# Shaping a minibinder for a bacterial methyltransferase domain

The target is a bacterial methyltransferase domain-containing protein, possibly just one domain of it. The site combines its N-terminal helix, neighboring loops and other helical segments, offering hydrophobic side chains and exposed backbone groups. The binder has 64 residues in three helices.

Target sequence: MKTQIAFLREFLRNPGAVGAIAPSSPSLAREMVRQAGVLQARTIVEFGPGTGAFTREIVKQAVPEARFLAIERNPTLARILQQELPSVRVCHDSVENLGAILHREGIGQVDCILSGLPWAAFSEQLQDRLLEEACRNLAPRGRFVTFAYLQGLLLPAGRRFARKIRRKFAHTEKSPVVWRNLPPAFVYRCQR

Starting binder: SEERFNLAMSLLEKVSELKKKFASGGDPKEKRKLRREISILIAIIFELLADSPEATKVIEEIYV

This is the structural model for those sequences.
């Protein structure tokens, strides 16, 4: 088990290997941005931008006045993304620290949060902590969006997350399925 | 279990190969077959990894 865990860690830290379980399409990025309401947002936060698939679409759609903050745990990915997108504020930090990060950045509450994190793969305790932190920092009627793979709804981990997210927000809806994405995905749109 | 974890790692490698094949292919029939296969394998990978507290911990360390 120790050797296999080390292999998994090395595999997931490799940017080229992340594509096996990461979002892969501009179509999903556009649906995420649409569901989040980025065009109308003054403050935008992204959780786990990775290689920047959603990040680039956010930059394209956000109004010039918008404050956009991306929080990335991986120091290598954070550095690369910051270099590629100098206009984006990329924070090398944990999304668990959202409140402290916002305070440090002089941001009160956030109009939308877009998440690229693999939520169904997290423990339920971590899911609870992160969703509570996100919800606490959203403005009234602020939106939290994250994607899910369609086939995941047939399996226990995906179904558990689906139930949890509906319970944590006042309103939760699913977007139409983005069939062009590989695998097919949809967006949870959650509102405070 | 070690067997389920090894299977998940093997499936991750297979998905990487299939995604490359999907990106380079032009035949719509072959692309539909690859899409179905990739989608099923990714769902299985998540389920196999979710059964392992050690794997879950690594994923949390990487992303959070």
């Amino acid at each position: 088990m120790k050797t296999q865990i080390a292999f998994l860690r090395e595999f997931l830290r490799n940017p080229g290997a992340v594509g096996a379980i990461a979002p892969s399409s501009p179509s999903l990025a556009r649906e995420m941005v649409r569901q989040a309401g980025v065009l109308q947002a003054r403050t935008i936060v992204e959780f786990g931008p990775g290689t920047g698939a959603f990040t680039r679409e956010i930059v394209k759609q956000a109004v010039p006045e918008a404050r956009f903050l991306a929080i990335e745990r991986n120091p290598t990915l954070a550095r690369i993304l910051q270099q590629e997108l100098p206009s984006v504020r990329v924070c090398h930090d944990s999304v668990e620290n959202l409140g402290a990060i916002l305070h440090r950045e002089g941001i009160g509450q956030v109009d939308c949060i877009l998440s690229g994190l693999p939520w169904a793969a997290f423990s339920e305790q971590l899911q609870d902590r992160l969703l509570e932190e996100a919800c606490r920092n959203l403005a009234p009627r602020g939106r939290f969006v994250t994607f899910a793979y369609l086939q995941g709804l047939l399996l226990p981990a995906g179904r558990r997350f689906a139930r949890k997210i509906r319970r944590k927000f006042a309103h939760t809806e699913k977007s139409p399925v983005v069939w062009r994405n590989l695998p097919p995905a949809f967006v949870y749109r959650c509102q405070r | 279990s070690e067997e389920r974890f090894n299977l998940a790692m093997s499936l991750l490698e297979k998905v990487s190969e299939l995604k490359k094949k999907f990106a380079s292919g032009g035949d719509p029939k072959e692309k539909r077959k690859l899409r179905r296969e990739i989608s099923i394998l990714i769902a299985i990978i998540f389920e196999l990894l979710a059964d392992s507290p050690e794997a879950t911990k690594v994923i949390e360390e990487i992303y959070v």

All structures and binding effects here are computed, and none has been tested experimentally. Each candidate is made from, and compared with, the best design so far, called the incumbent.

## 1. Phe46Asn + Glu47Met + Glu60Lys + Glu61Gln

Problem: What follows from these replacements in binder helices 2 and 3?

Solution: The candidate ranks far lower and cannot be placed reliably. Originally, Phe46 rests against target Ile21 and Tyr149, Glu47 and Glu60 hydrogen-bond to target Ala157 and Ser123 respectively, and Glu61 pairs with target Arg9. Disturbing all these together may be too much.

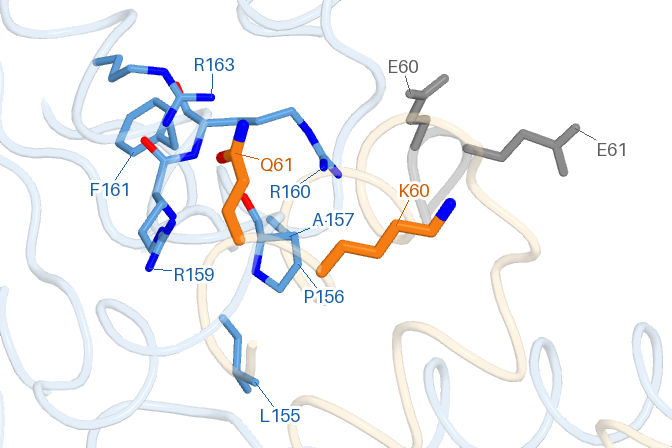
Glu60Lys + Glu61Gln, overlaid on the earlier pose with target Leu155, Pro156 and Arg160 drawn; close-ups show old side chains gray, new ones orange and target residues blue. Here and below, any dashes link polar atoms that lie close in one sampled model; the description keeps to bonds found in a majority of the models.

## 2. Lys19Arg

Problem: How does arginine compare with lysine in helix 1?

Solution: Predicted binding is greatly improved, making this the incumbent. Lysine hydrogen-bonds to the backbone of target Gly19; arginine instead bonds to those of Ile21 and Leu182 and lies against Pro23 and Leu182. Its broad guanidinium group seems suited to bridging these loops.

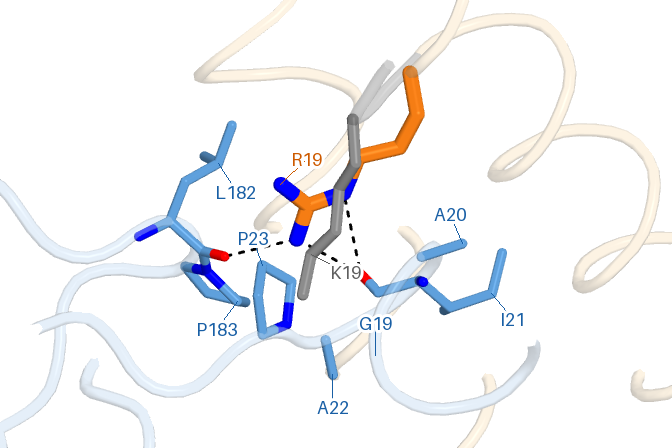
Lys19Arg with target Gly19, Ile21, Pro23 and Leu182.

## 3. Phe5Glu + Ile38Trp + Ser39Trp + Glu60Phe

Problem: How do replacements across all three helices fare?

Solution: The predicted effect is strongly negative, and the pose is uncertain. Glutamate puts charge where Phe5 meets target Ile5 and Leu8, tryptophans may crowd target Leu182 and Gln151, and Phe60 cannot supply a side-chain hydrogen bond to target Ser123. Their separate costs are unknown.

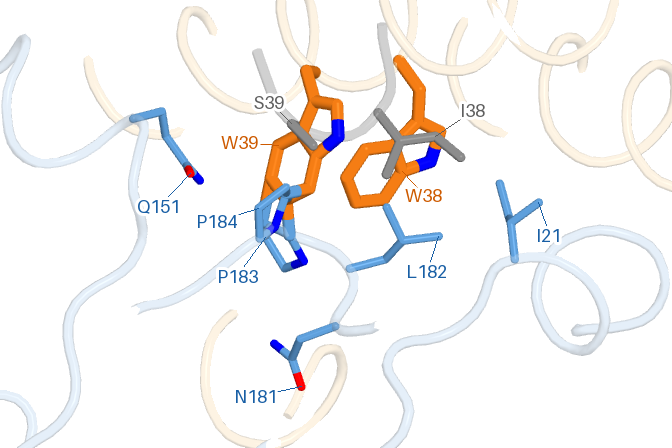
Ile38Trp + Ser39Trp with target Gln151, Leu182 and Pro183.

## 4. Ile42Phe

Problem: What does phenylalanine do midway along helix 2?

Solution: It ranks lower. Isoleucine sits against target Tyr149 and Pro183, whereas phenylalanine meets Phe11 in a shifted pose, and binder Asn6 loses its hydrogen bond to target Gln4. The large nonpolar ring probably fits the original spot poorly.

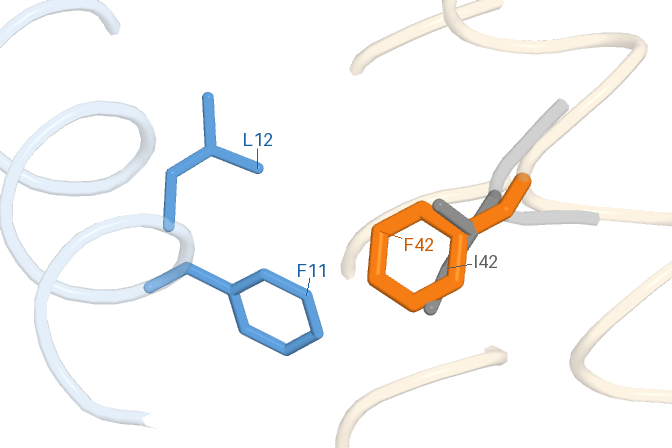
Ile42Phe with target Phe11 and Leu12, the old binder overlaid on the new pose.

## 5. Arg35Tyr + Phe46Met + Thr56Arg

Problem: What comes of this combination in helices 2 and 3?

Solution: Predicted binding is improved, and all three replacements carry forward. Like the arginine before it, Tyr35 bonds to the backbone of target Trp179 and touches Leu182; it gives up Asn181 but gains Pro184, a plausible partner for a ring. Met46 only grazes target Pro118 and Ala121, where phenylalanine made fuller contact, and Arg56 retains target Phe122 and Ser123. Credit cannot be divided.

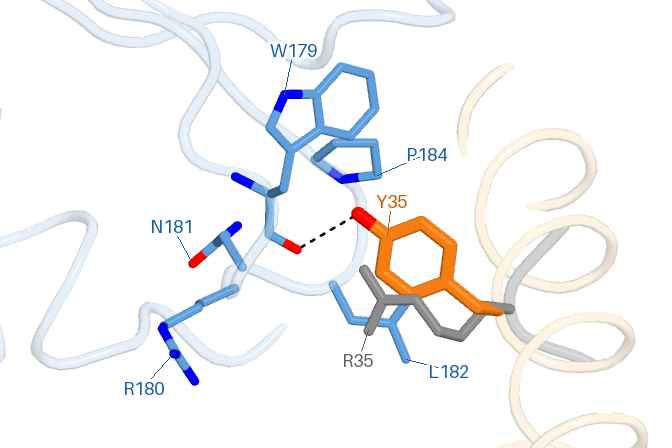
Arg35Tyr with target Trp179, Asn181, Leu182 and Pro184.

## 6. Arg19Lys + Glu61Asp + Ile62Met

Problem: How do chemically similar substitutes behave in helices 1 and 3?

Solution: The candidate ranks far worse. Lys19 loses arginine's bonds to the target backbone, consistent with candidate 2. The shorter Asp61 loses the salt bridge to target Arg9, and Met62 keeps target Leu12 but not Arg13. Preserving charge apparently cannot make up for altered reach and shape.

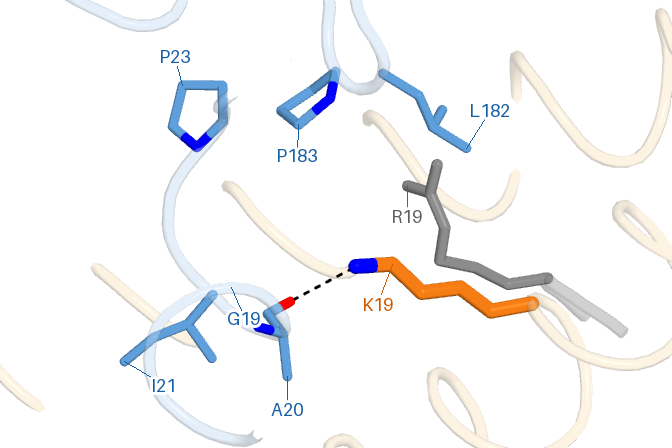
Arg19Lys with target Gly19, Ala20, Ile21 and Leu182.

## 7. Glu2Arg

Problem: What does reversing a charge at the start of helix 1 do?

Solution: Predicted binding is essentially unchanged, so the incumbent stays. Arginine still touches target Met1 but drops glutamate's hydrogen bond to its backbone, suggesting that this peripheral bond matters little.

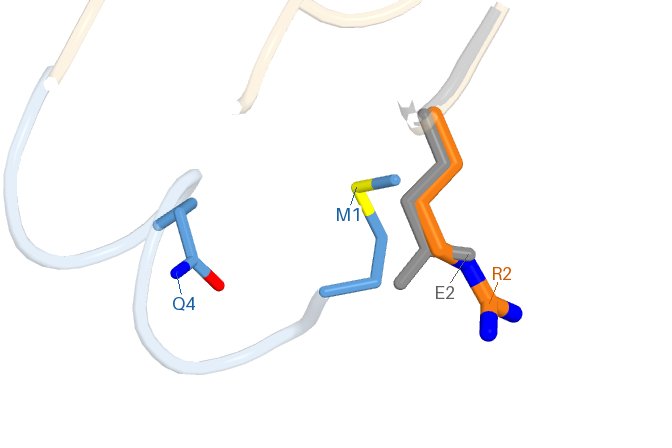
Glu2Arg with target Met1 and Gln4.

## 8. Ile42His + Glu47Gln + Ile59Val + Ile62Val

Problem: How does this set in helices 2 and 3 perform?

Solution: It ranks higher and becomes the incumbent. His42 keeps target Tyr149 and Pro183 while adding a hydrogen bond to the Ile21 backbone, which neither isoleucine nor phenylalanine side chains can make. Gln47 preserves the bond to target Ala157. Val59 trades target Ala121 for Ile21, and Val62 retains Leu12 and Arg13. Binder Met46, Leu49 and Tyr63 also gather around target Ile21, which may contribute to the joint gain.

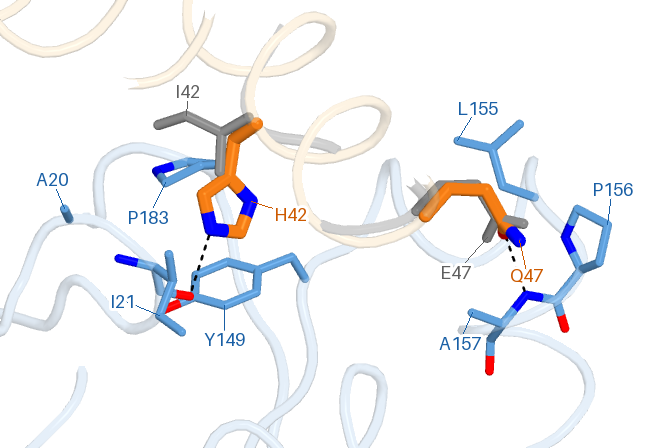
Ile42His + Glu47Gln with target Ile21, Tyr149, Ala157 and Pro183.

## 9. Glu2Leu + Glu60Asp + Val62Leu + Tyr63Leu

Problem: What happens with these replacements near the binder's two ends?

Solution: Predicted binding is sharply reduced, with no dependable pose. Removing the Tyr63 ring from target Ile21, Leu117, Pro118 and Phe122 is a plausible cause. However, the residues facing target Met1, Ser123 and Leu12 change too.

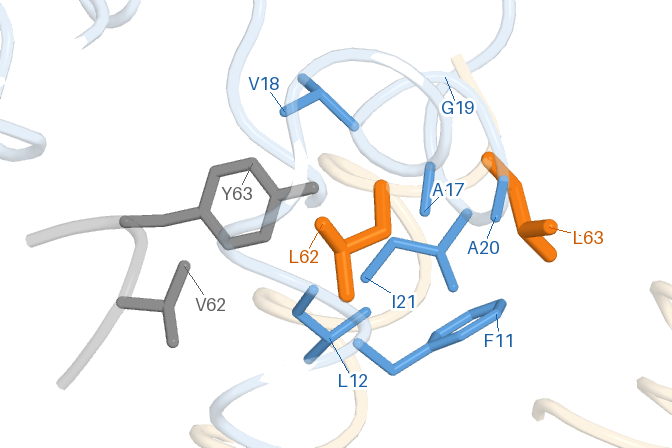
Val62Leu + Tyr63Leu, overlaid on the earlier pose with target Phe11, Leu12 and Ile21.

## 10. Arg19Gly + Glu54Ala + Arg56Ala + Glu61Leu

Problem: How does exchanging charged residues in helices 1 and 3 play out?

Solution: The candidate ranks much lower. Gly19 loses hold of target Leu182, Ala56 leaves target Phe122 and Ser123, and Leu61 cannot form salt bridges with target Arg9 and Arg13. Ala54 still touches target Ile5. The losses probably add up.

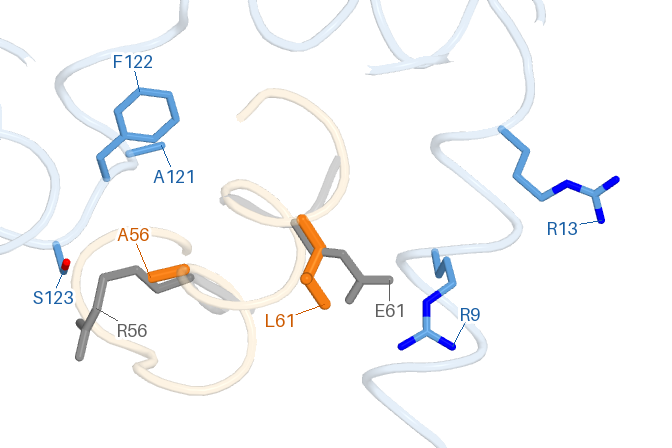
Arg56Ala + Glu61Leu with target Arg9, Arg13, Phe122 and Ser123.

## 11. Asn6Asp + Tyr35His + Ala43Tyr

Problem: What results from these replacements in helices 1 and 2?

Solution: The predicted effect is strongly negative. Asp6 still bonds to target Gln4, but the shorter His35 loses the bond to target Trp179. Tyr43 extends beyond target Gln151 to Leu154 and Leu155, while binder Gln47 loses its bond to target Ala157, perhaps through crowding.

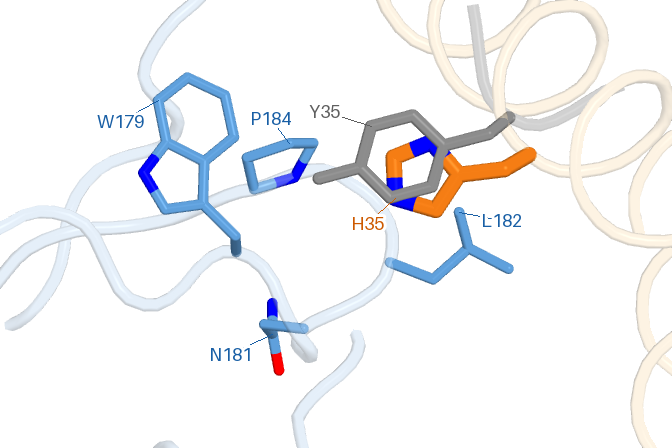
Tyr35His with target Trp179, Leu182 and Pro184.

## 12. Phe22Gln + Ser39Ala + Glu60Asn

Problem: What does this trio, one in each helix, do?

Solution: Predicted binding is reduced. Gln22 and Ala39 keep their target partners, Leu182 and Gln151. Asn60 retains target Leu126 but loses Phe122 and the hydrogen bonds to Ser123. Its shortness may matter, as may the loss of the Phe22 ring.

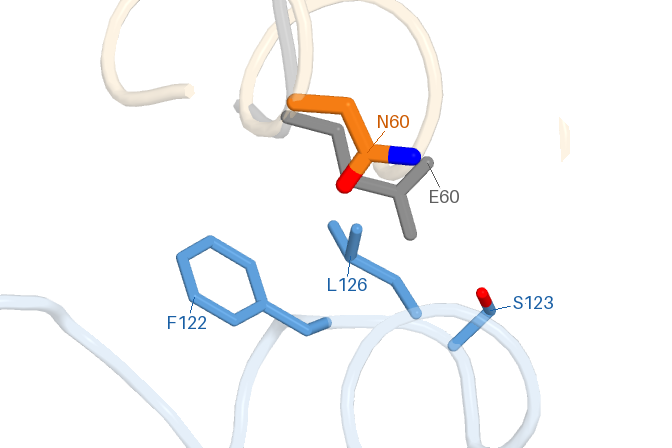
Glu60Asn with target Phe122, Ser123 and Leu126.

## 13. Asn6Tyr + Tyr35His + Ala55Val + Val64Tyr

Problem: How do replacements in each helix and the final residue combine?

Solution: The candidate ranks far worse. Tyr6 loses target Gln4, and His35 again misses the bond to target Trp179. Val55 settles against target Leu8, and Tyr64 adds bonds to target Val95 and Arg129 while leaving Phe122. These gains apparently fail to offset the losses.

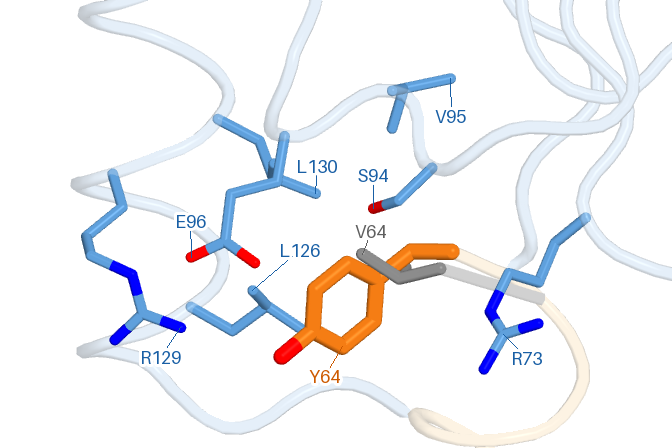
Val64Tyr with target Ser94, Val95, Glu96 and Arg129.

## 14. Glu60Tyr

Problem: What does tyrosine do at this helix 3 position?

Solution: The rank is about the same, and the incumbent remains. Tyrosine gives up target Phe122 and Ser123, keeps Leu126 and hydrogen-bonds to Glu96. The new contacts may compensate for the old.

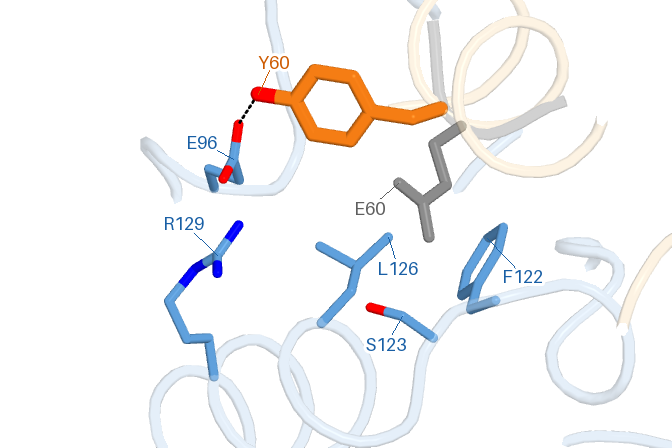
Glu60Tyr with target Glu96, Phe122, Ser123 and Leu126.

## 15. Glu60Gln

Problem: What does glutamine do there?

Solution: Predicted binding is effectively unchanged, so Glu60 stays. Glutamine preserves the contacts with target Phe122 and Leu126 and the bonds to Ser123, implying that negative charge is dispensable here.

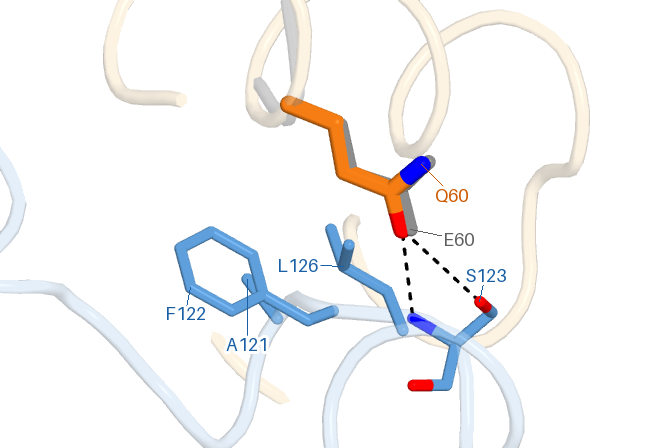
Glu60Gln with target Phe122, Ser123 and Leu126.

## What this target wants

The best design is candidate 8, which also carries the replacements from candidates 2 and 5. It ranks far higher than the start, with a confidently predicted interface.

Final binder: SEERFNLAMSLLEKVSELRKKFASGGDPKEKRKLYREISILHAIIMQLLADSPEARKVVEEVYV

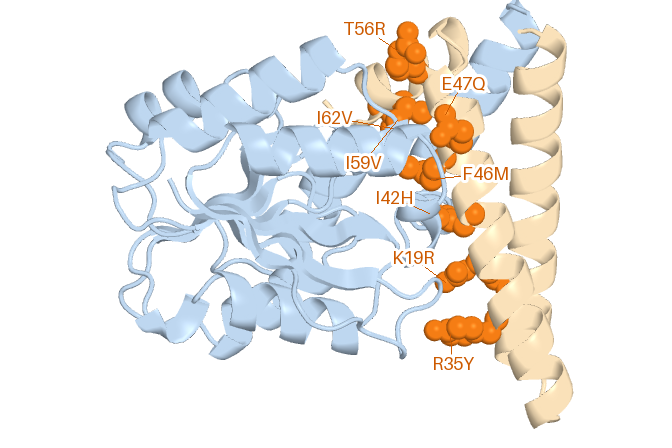
The final complex, with the target pale blue, the binder pale orange and side chains differing from the start as orange spheres.

The predictions favor side chains that hydrogen-bond to the target's backbone while resting against hydrophobic neighbors. Binder Arg19, at target Leu182, has the clearest support. Tyr35 at target Trp179, His42 at Ile21 and Gln47 at Ala157 fit the pattern, though each arrives in a group.

The modeled interface also rests on nonpolar contacts: binder Phe5, Met9 and Leu12 along the target's first helix, and Met46, Leu49, Val59 and Tyr63 around target Ile21. Binder Glu61 supplies a long acidic side chain for target Arg9 and Arg13. Position 60 accepts glutamate, glutamine or tyrosine, and position 2 tolerates charge reversal.

The predictions argue against lysine at binder position 19 and phenylalanine at 42. With less certainty, because other replacements accompany them, they disfavor shortening Tyr35 or Glu60, replacing Glu61 or Tyr63, and adding bulk at 38, 39 or 43.